# Fitting a helical minibinder to the sheet of ZipA

A beta sheet with exposed hydrophobic side chains poses an awkward chemical problem. Its backbone hydrogen bonds are largely spoken for, so a partner must cover the greasy surface closely while accommodating the polar and charged groups around it. The target here, the bacterial cell division protein ZipA from Pseudomonadota, offers such a surface, bordered by loops. All structures here are computed, and every verdict on binding is a prediction drawn from a modelled interface, not a measurement.

The target sequence: MAQEFKAPDMIVTVRLTGRGSATFGGESLLLALQAEGLRHGQFGIFHRHDSADEAQVLFSVASLAEPGSFDLSSMSAMRFPGVSIFLTIPGPRDALTAFDAMLSTAHALATSLDGELLDEHGSRLSIQRERFLREEVIQLRHRRPAS

The starting binder, 94 residues long: MSEKRREKMAEIVSEAVLELGEEFGIDDEEDLQFIYQFMLVHVWMLLVANGDKLSDEEFEEKVKRILIRFYKKDFGIDPDAVEKVFEKFMKRLQ

A model of the two together, with the target as the first chain:
Amino acid sequence: MAQEFKAPDMIVTVRLTGRGSATFGGESLLLALQAEGLRHGQFGIFHRHDSADEAQVLFSVASLAEPGSFDLSSMSAMRFPGVSIFLTIPGPRDALTAFDAMLSTAHALATSLDGELLDEHGSRLSIQRERFLREEVIQLRHRRPAS
Amino acid sequence: MSEKRREKMAEIVSEAVLELGEEFGIDDEEDLQFIYQFMLVHVWMLLVANGDKLSDEEFEEKVKRILIRFYKKDFGIDPDAVEKVFEKFMKRLQ
């Protein structure tokens, strides 16, 4: 019997890369992720857990290099082209609250690692682009079908 | 990424998750849904920037290769067991 899986209504992602063709040192990346409260865990990537319910994940960070996971035993000796920072809607918290938390962390990481934030298409994540994404999150939440 | 490609990717991931569940005895619907959602997002993130540049055949092959590498490296599962799961998966997707 085929189980019908539910895809998320929306996947919100931003990318953090080094400036130009620069890469991040793995030790710097690890420390920055930890400083932002992210913990390595399920599927070998980093997660920000809900402080009210540690079993729930607010958003996650994966490597842009295949296969996307991090091996903690070797991470400090490696270099990384960048990371994807993402959440899915619906999630364990209000989507707008989760989006704002994710963007705040993305900006903090970009500052700490001297990197650039990009949208899912690889274009610079301008303030105007952030506002557009935020509005899409709001509209999805308000127009969710009653079904 | 186009809606057609998102749907094809979701189909491939769904089949892979079902084969994984059968091989490893995972039958809890919430566990399978969680694995599905994570895998779908994972594959999507790796393909979203460059997937539109691929032909339909290249896209499907890339999705399959990402899933195979993910299962071999990221679940901490015996590589031989992963190969058995993916022998079935690859056969069904041809």
């Amino acid at each position: 019997m085929a189980q019908e899986f539910k895809a998320p209504d929306m996947i919100v992602t931003v990318r953090l890369t080094g400036r130009g063709s620069a890469t991040f040192g793995g030790e710097s990346l690890l420390l920055a992720l930890q400083a932002e409260g992210l913990r390595h865990g399920q599927f070998g990537i980093f997660h920000r857990h809900d402080s009210a319910d540690e079993a729930q994940v607010l958003f996650s960070v994966a490597s842009l290099a295949e296969p996307g996971s991090f091996d903690l035993s070797s991470m400090s000796a490696m270099r990384f082209p960048g990371v994807s920072i993402f959440l899915t809607i619906p999630g364990p918290r209000d989507a707008l609250t989760a989006f704002d938390a994710m963007l705040s962390t993305a900006h903090a990481l970009a500052t700490s690692l001297d990197g650039e934030l990009l949208d899912e298409h690889g274009s610079r994540l301008s303030i105007q682009r952030e506002r557009f994404l935020r509005e899409e999150v709001i509209q999805l939440r308000h127009r969710r079908p009653a079904s | 990424m186009s809606e057609k490609r998102r749907e094809k990717m979701a189909e491939i991931v769904s089949e892979a998750v079902l084969e994984l569940g059968e091989e490893f005895g995972i039958d809890d619907e919430e566990d399978l849904q969680f694995i599905y959602q994570f895998m779908l997002v994972h594959v999507w993130m790796l393909l979203v920037a460059n997937g539109d540049k691929l032909s339909d055949e290249e896209f499907e092959e890339k999705v399959k290769r990402i899933l195979i590498r993910f299962y071999k490296k990221d679940f901490g599962i015996d590589p031989d067991a992963v190969e058995k799961v993916f022998e079935k998966f690859m056969k069904r997707l041809q």

The binder's second helix initially makes most of the contacts, lying across ZipA's Ile11, Ile45 and Phe86. The first helix meets ZipA's Phe5, near the N-terminus, and the third reaches its loop residues Phe43 and Glu66. Each variant is made from the current lead and compared with it, beginning with this design.

## Q37A

The binder's Gln37, in the second helix, rests against ZipA's Pro8 and hydrogen bonds to its Thr88. With alanine in its place, predicted affinity increases, and the variant becomes the current lead.

The binder shifts its pose. Ala37 settles on ZipA's Ile11, the binder's Tyr36 picks up ZipA's Pro8 and Ile11, and its Asp31 forms a hydrogen bond with ZipA's Gln42. A few other contacts lapse. A methyl group probably lets the helix seat better on the sheet, which appears to be worth more than the lost hydrogen bond.

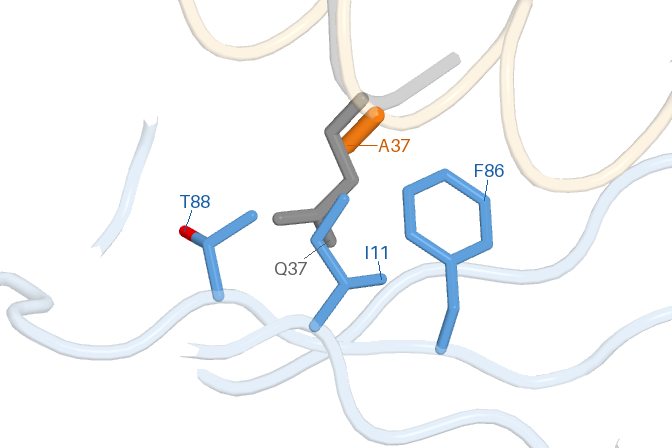
Q37A near ZipA's Ile11, Phe86 and Thr88, with the old binder laid onto the new pose; the old side chain is gray, the new one orange and the target's residues blue. Here and below, any dashes link polar atoms that lie close in one sampled model; the text follows the consensus of the predictions, so the two can differ.

## S14F

Ser14, in the binder's first helix, only grazes ZipA's Phe5. Changing it to phenylalanine is expected to help, and the change is kept.

The new ring lies against both Phe5 and Ala7 of ZipA, and the binder's Glu29 also comes into contact with Phe5. Serine is short and polar, so the likely gain comes from covering hydrophobic surface that it could hardly reach.

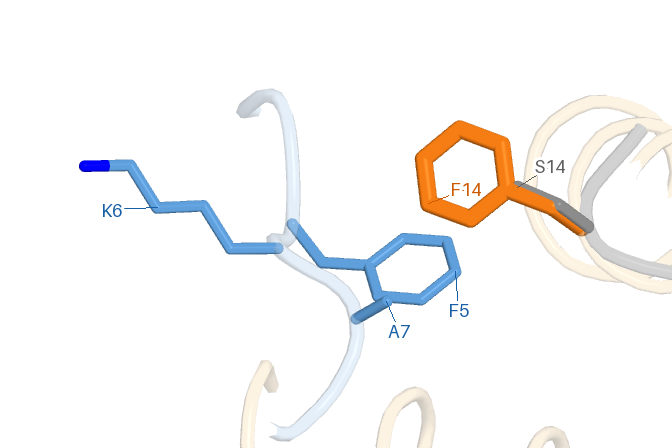
S14F beside ZipA's Phe5, Lys6 and Ala7.

## Y36N and F38Y

Both changes affect aromatic residues in the second helix. Tyr36 spans ZipA's Phe5, Ala7, Pro8 and Ile11, while Phe38 covers its Ile45, Ala62 and Phe86. The variant scores far below the current lead and is dropped.

No reliable pose emerges, so there are no new contacts to read. Asparagine removes a broad packing surface, and tyrosine may push a hydroxyl into a nonpolar patch. Either or both could be responsible.

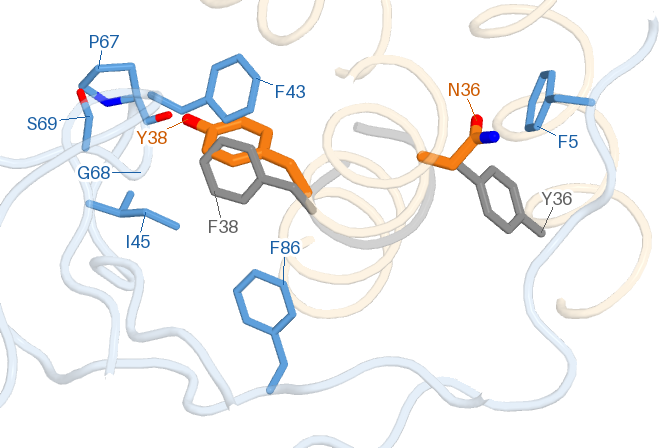
Y36N and F38Y laid onto the current lead's pose, with ZipA's Phe5, Phe43, Ile45 and Phe86 among the residues drawn.

## E11R, E29Q and D74N

Three acidic residues change together. The binder's Glu11, in the first helix, has no consistent contact with the target. Its Glu29, in the second, touches ZipA's Phe5, and its Asp74, in the third, touches ZipA's Phe43. The modelled interaction gets stronger, and all three changes carry forward.

Gln29 keeps its packing and adds a hydrogen bond to the backbone of Phe5. Asn74 stays on Phe43, and Arg11 remains away from the interface. Neutral amides may be easier than carboxylates to place against aromatic rings, though the gain cannot be assigned to any one change.

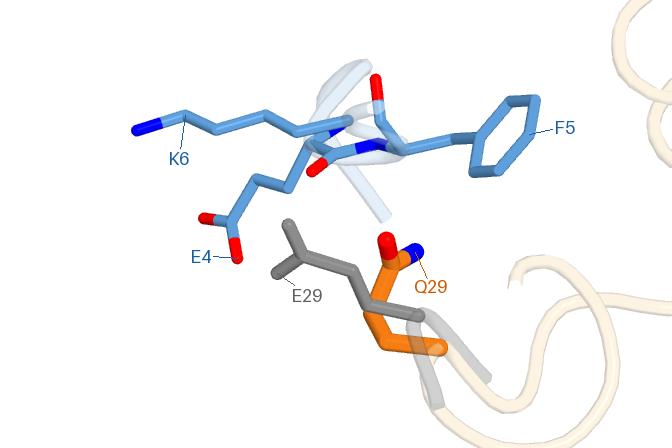
E29Q alongside ZipA's Glu4, Phe5 and Lys6.

## A37I

The binder's Ala37 now sits on ZipA's Ile11 and Phe86. Replacing it with isoleucine causes a large drop in predicted affinity, so alanine stays.

Ile37 itself touches more of ZipA, adding Pro8 and Thr88, but its neighbours suffer. The binder's Phe34, Tyr36 and Phe38 lose ZipA's Ser60, Ile11 and Phe86, respectively. The branched side chain seems to prop the helix away from the sheet. Since alanine outscores both polar glutamine and nonpolar isoleucine, small size is probably what matters here.

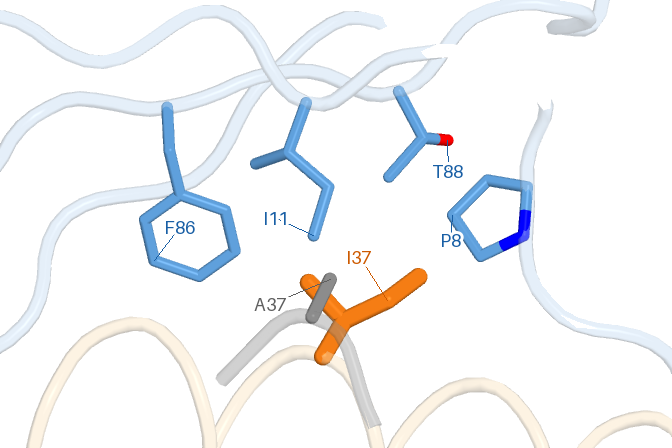
A37I among ZipA's Pro8, Ile11, Phe86 and Thr88.

## V17F

Val17, in the first helix, is one of several binder residues around ZipA's Phe5. Phenylalanine here is expected to hurt considerably, and the current lead stands.

Phe17 reaches no new partner. Meanwhile the binder's Gln29 loses its backbone hydrogen bond, and its Phe34 and Phe38 lose contacts on the sheet. Unlike position 14, this spot was apparently filled already, and extra bulk may disturb the fit well beyond Phe5.

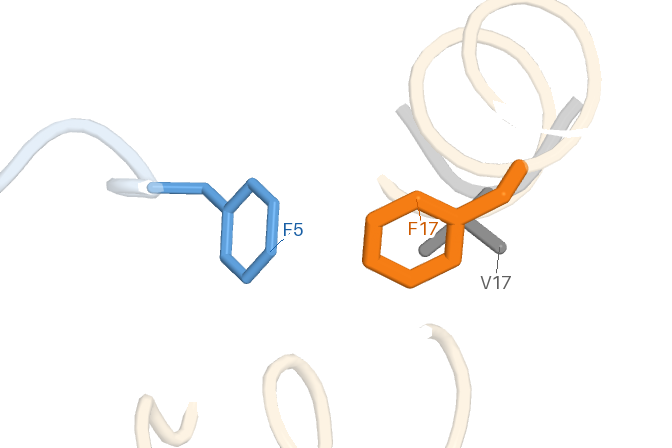
V17F next to ZipA's Phe5.

## L18F, E22M and L40D

In the binder's first helix, Leu18 touches ZipA's Phe5 and Glu22 has no regular partner. In the second, Leu40 rests on ZipA's Ile11. Predicted affinity decreases with this combination, and it is set aside.

Phe18 and Asp40 keep the same partners, and Met22 finds none. The binder's Trp44 leaves ZipA's Ile11 for its Glu120, while the binder's Gln29 loses its hydrogen bond and Gln33 its contact with ZipA's Phe5. Crowding near Phe5 or a short carboxylate beside Ile11 could explain the loss, but the effects cannot be separated.

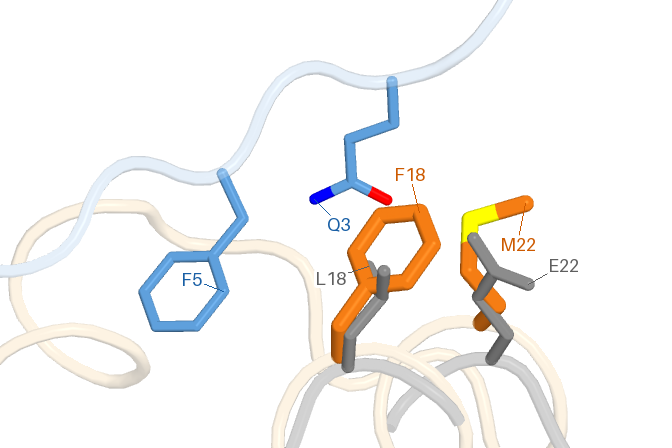
L18F and E22M near ZipA's Gln3 and Phe5.

## Y36S, I66V and F75Y

The binder's Tyr36 covers ZipA's Phe5, Ala7, Pro8 and Ile11. In the third helix, Ile66 brushes ZipA's Glu66 and Phe75 leans on its Phe43. The modelled interaction gets much weaker, and none of these changes is kept.

Ser36 retains only a faint contact with Phe5, and the binder's Val17 loses that residue too. Val66 has no lasting contact, while Tyr75 stays on Phe43. Removing the ring at position 36 is the most visible loss and a plausible cause, although the other changes may contribute.

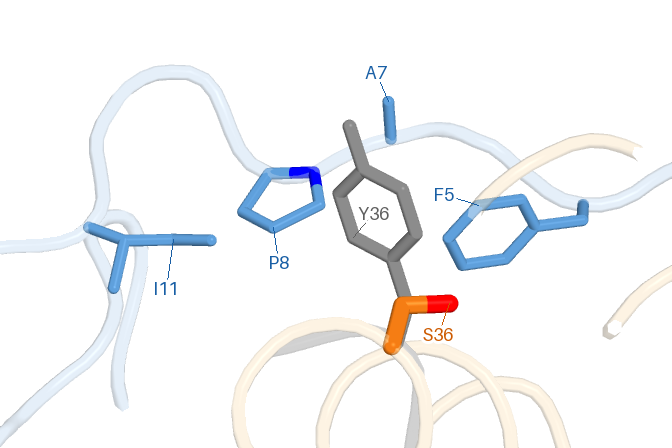
Y36S with ZipA's Phe5, Ala7, Pro8 and Ile11.

## V41L

Val41, in the binder's second helix, sits over ZipA's Phe86. The leucine variant scores below the current lead, so valine remains.

Leu41 keeps Phe86 and also reaches ZipA's Thr13, but the binder's Gln29 loses its hydrogen bond to the target backbone. Position 41 is one helical turn from position 37, and it may likewise have little room for a longer side chain.

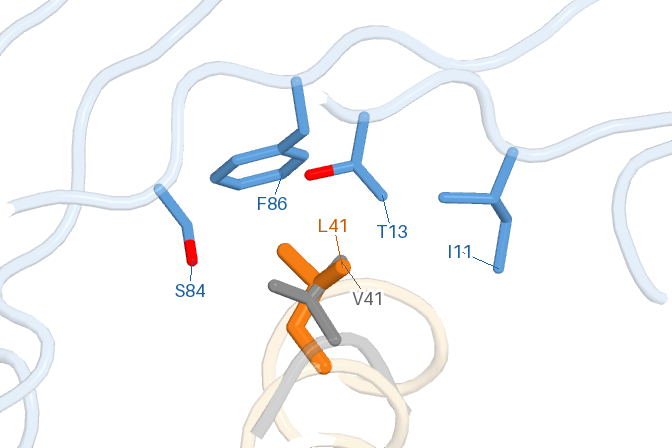
V41L against ZipA's Ile11, Thr13, Ser84 and Phe86.

## L18T, I35M and F38S

The binder's Leu18 contacts ZipA's Phe5, its Ile35 contacts ZipA's Phe43, and its Phe38 lies across ZipA's Ile45, Ala62, Gly68 and Phe86. Predicted affinity falls sharply when all three change, and the variant is discarded.

The model cannot place this binder with confidence. Threonine and serine put small polar groups where hydrophobic side chains covered two separate patches, which may remove too much packing at once. Methionine's part is unknown.

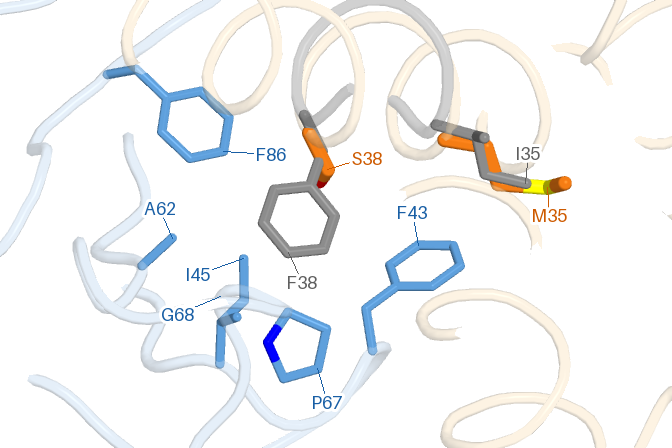
F38S and I35M laid onto the current lead's pose, with ZipA's Phe43, Ile45, Ala62 and Phe86 among the residues drawn.

## E22K and M45Q

The binder's Glu22 has no settled contact, while Met45, toward the end of the second helix, touches ZipA's Leu64. This pair is expected to help, and it becomes part of the current lead.

Gln45 keeps Leu64 and adds both packing and a hydrogen bond with ZipA's Arg15. The binder's Phe38 also gains ZipA's Phe43. Glutamine has roughly methionine's reach but can accept a hydrogen bond, which seems to suit a spot between a leucine and an arginine. Lys22 has no steady partner in this model, but a contribution from its charge cannot be excluded.

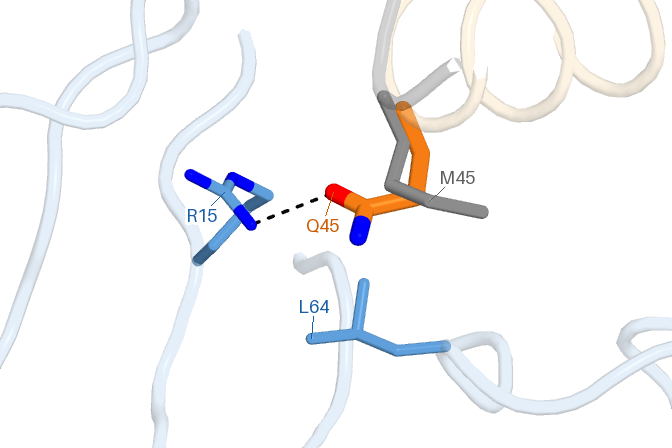
M45Q with ZipA's Arg15 and Leu64.

## D31Y and F70L

Asp31, early in the second helix, hydrogen bonds to ZipA's Gln42, and Phe70, in the third, rests on ZipA's Phe43. The variant scores well below the current lead and is not carried forward.

Tyr31 lies against Gln42 and Phe43 without the hydrogen bond, and Leu70 leaves Phe43 for a slight contact with ZipA's Pro67. Some contacts appear elsewhere, but the binder's Phe34 loses ZipA's Ile45, and its Phe38 loses ZipA's Ala62 and Phe86. Rearranging the residues around Phe43 may loosen the central packing.

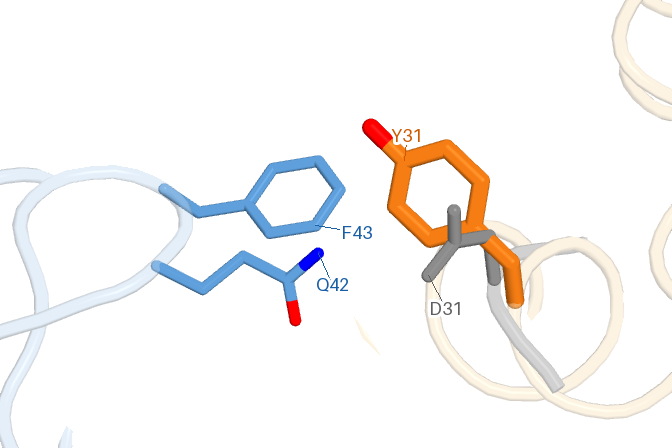
D31Y beside ZipA's Gln42 and Phe43.

## Y36E

Here the binder's Tyr36, with its reach across ZipA's Phe5, Ala7, Pro8 and Ile11, changes on its own. Glutamate is expected to hurt, so tyrosine stays.

Glu36 holds on to Phe5 and Ala7 but gives up Pro8 and Ile11, and the binder's Gln29 loses its hydrogen bond. Together with the asparagine and serine variants, this suggests that a broad ring bridges ZipA's N-terminal segment and sheet better than a smaller polar group can.

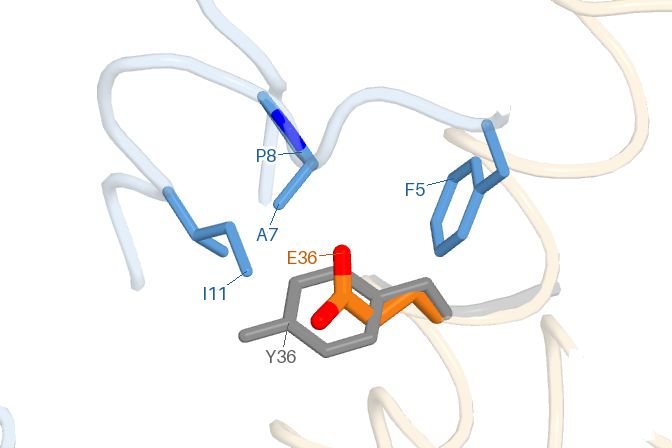
Y36E facing ZipA's Phe5, Ala7, Pro8 and Ile11.

## Q29R

The binder's Gln29 hydrogen bonds to the backbone of ZipA's Phe5. With arginine there, predicted affinity is about the same, and the current lead is retained.

Arg29 only skims ZipA's Glu4 and Phe5. The hydrogen bond disappears at no clear cost, perhaps because water can readily replace a partner at the edge of an interface.

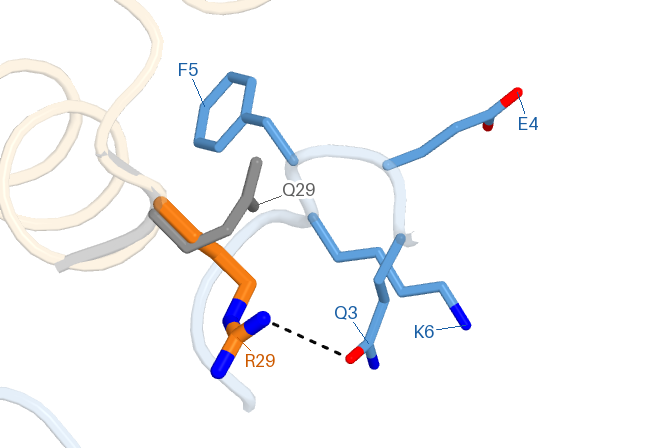
Q29R near ZipA's Gln3, Glu4, Phe5 and Lys6.

## Q29L and R69E

This variant replaces the same hydrogen-bonding glutamine and reverses the charge of the binder's Arg69, which lightly touches ZipA's Pro67 from the third helix. It scores about level with the current lead, and neither change is adopted.

Leu29 packs against ZipA's Gln3 and Phe5, possibly making up for the missing hydrogen bond. Glu69 keeps the faint contact with Pro67, suggesting that little depends on this charge in this pose.

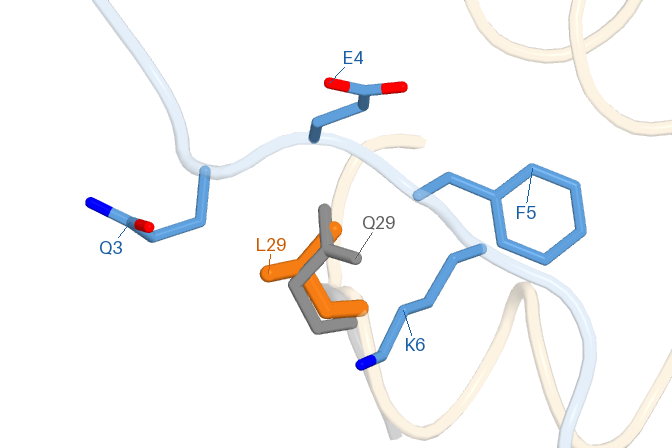
Q29L with ZipA's Gln3, Glu4, Phe5 and Lys6.

## Q29M and V48S

The binder's Gln29, bonded to ZipA's Phe5 backbone, changes along with Val48, which touches ZipA's His121 from the far end of the second helix. The modelled interaction is essentially unchanged, so the current lead stays.

Met29 lies against ZipA's Gln3 and Phe5, while Ser48 exchanges His121 for a hydrogen bond with ZipA's Arg15. These look like even trades, and position 29 appears to tolerate quite different chemistries.

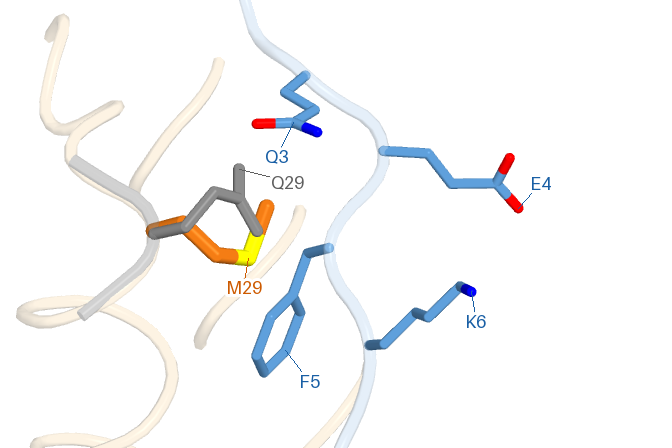
Q29M alongside ZipA's Gln3, Glu4, Phe5 and Lys6.

## F38L and W44Y

In the second helix, Phe38 contacts ZipA's Phe43, Ile45, Ala62 and Phe86, and Trp44 covers its Ile11 and Thr13. With both side chains made smaller, predicted affinity increases, and the variant takes over as the current lead.

Leu38 keeps Ile45 and Phe86, while Tyr44 just brushes ZipA's Arg15. The backbone of the binder's Val41 gains a hydrogen bond to Arg15, and the binder's Gln29 swaps its hydrogen bond for packing. Less bulk may let the helix settle more comfortably, though neither change is tested alone. Leucine also keeps position 38 wholly nonpolar, which tyrosine and serine did not.

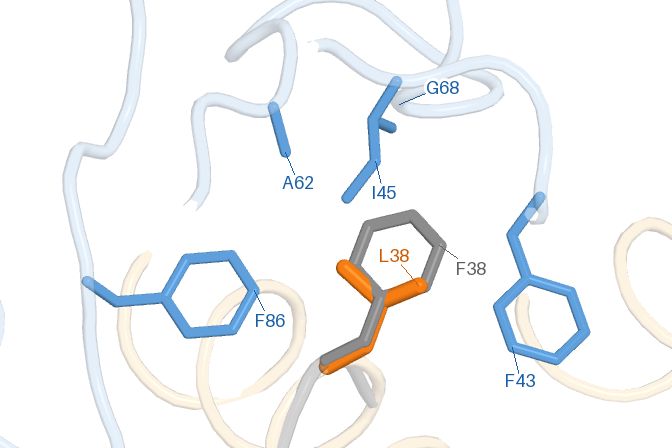
F38L with ZipA's Phe43, Ile45, Ala62, Gly68 and Phe86.

## L40E, H42L and L46F

All three positions lie in the binder's second helix. Leu40 touches ZipA's Ile11, His42 touches its Gly68, and Leu46 has no persistent contact. The variant scores about the same as the current lead and does not replace it.

Glu40 and Leu42 keep the same partners, and Phe46 grazes ZipA's Glu66. The binder's Tyr44 gains a hydrogen bond to ZipA's His121, while its Val41 loses the one to ZipA's Arg15, so gains and losses may cancel. Position 40 can apparently accept an acid in this setting, which cautions against blaming charge alone for the earlier L40D variant's result.

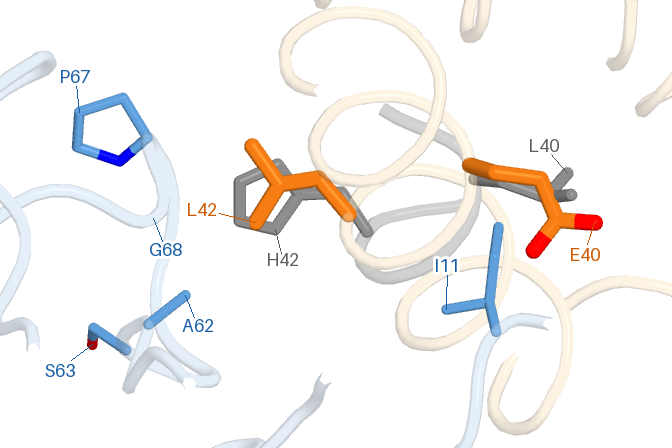
H42L and L40E near ZipA's Ile11, Ala62, Ser63, Pro67 and Gly68.

## The resulting design

The best design overall is the F38L and W44Y variant, which also carries E11R, S14F, E22K, E29Q, Q37A, M45Q and D74N. It scores far above the starting binder, and its interface is predicted with confidence.

Its sequence: MSEKRREKMARIVFEAVLELGKEFGIDDQEDLQFIYALMLVHVYQLLVANGDKLSDEEFEEKVKRILIRFYKKNFGIDPDAVEKVFEKFMKRLQ

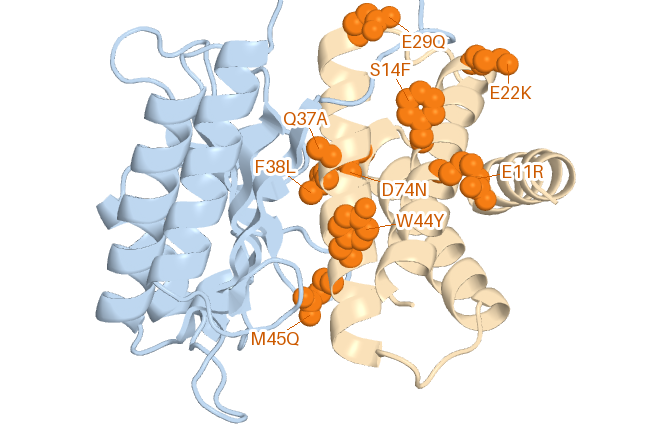
The final complex, with ZipA in pale blue, the binder in pale orange and the side chains that differ from the start as orange spheres.

## What ZipA asks of a binder

The predictions favor a helix that fits closely against ZipA's Ile11, Ile45 and Phe86. That means a very small side chain at binder position 37, a compact one such as valine at 41, and hydrophobic cover from Phe34 and Leu38. Around ZipA's Phe5 and Ala7, they favor aromatic rings at binder positions 14 and 36, supported by the aliphatic Val17, Leu18 and Leu32.

At the margins, the best model surrounds ZipA's Phe43 with the binder's Ile35, Phe70, Asn74 and Phe75. Hydrogen bonds join the binder's Asp31 to ZipA's Gln42 and its Gln45 to ZipA's Arg15, while the binder's Arg6 and Arg69 form salt bridges with ZipA's Glu120 and Glu66. These polar contacts are not individually shown to be essential, and binder position 29 is permissive.

The predictions argue against extra bulk at binder positions 17, 37 and 41, against smaller polar residues at 36 and, less certainly, against hydroxyl-bearing residues at 38. A larger side chain is favored where it covers unoccupied hydrophobic surface and leaves its neighbours seated on the sheet.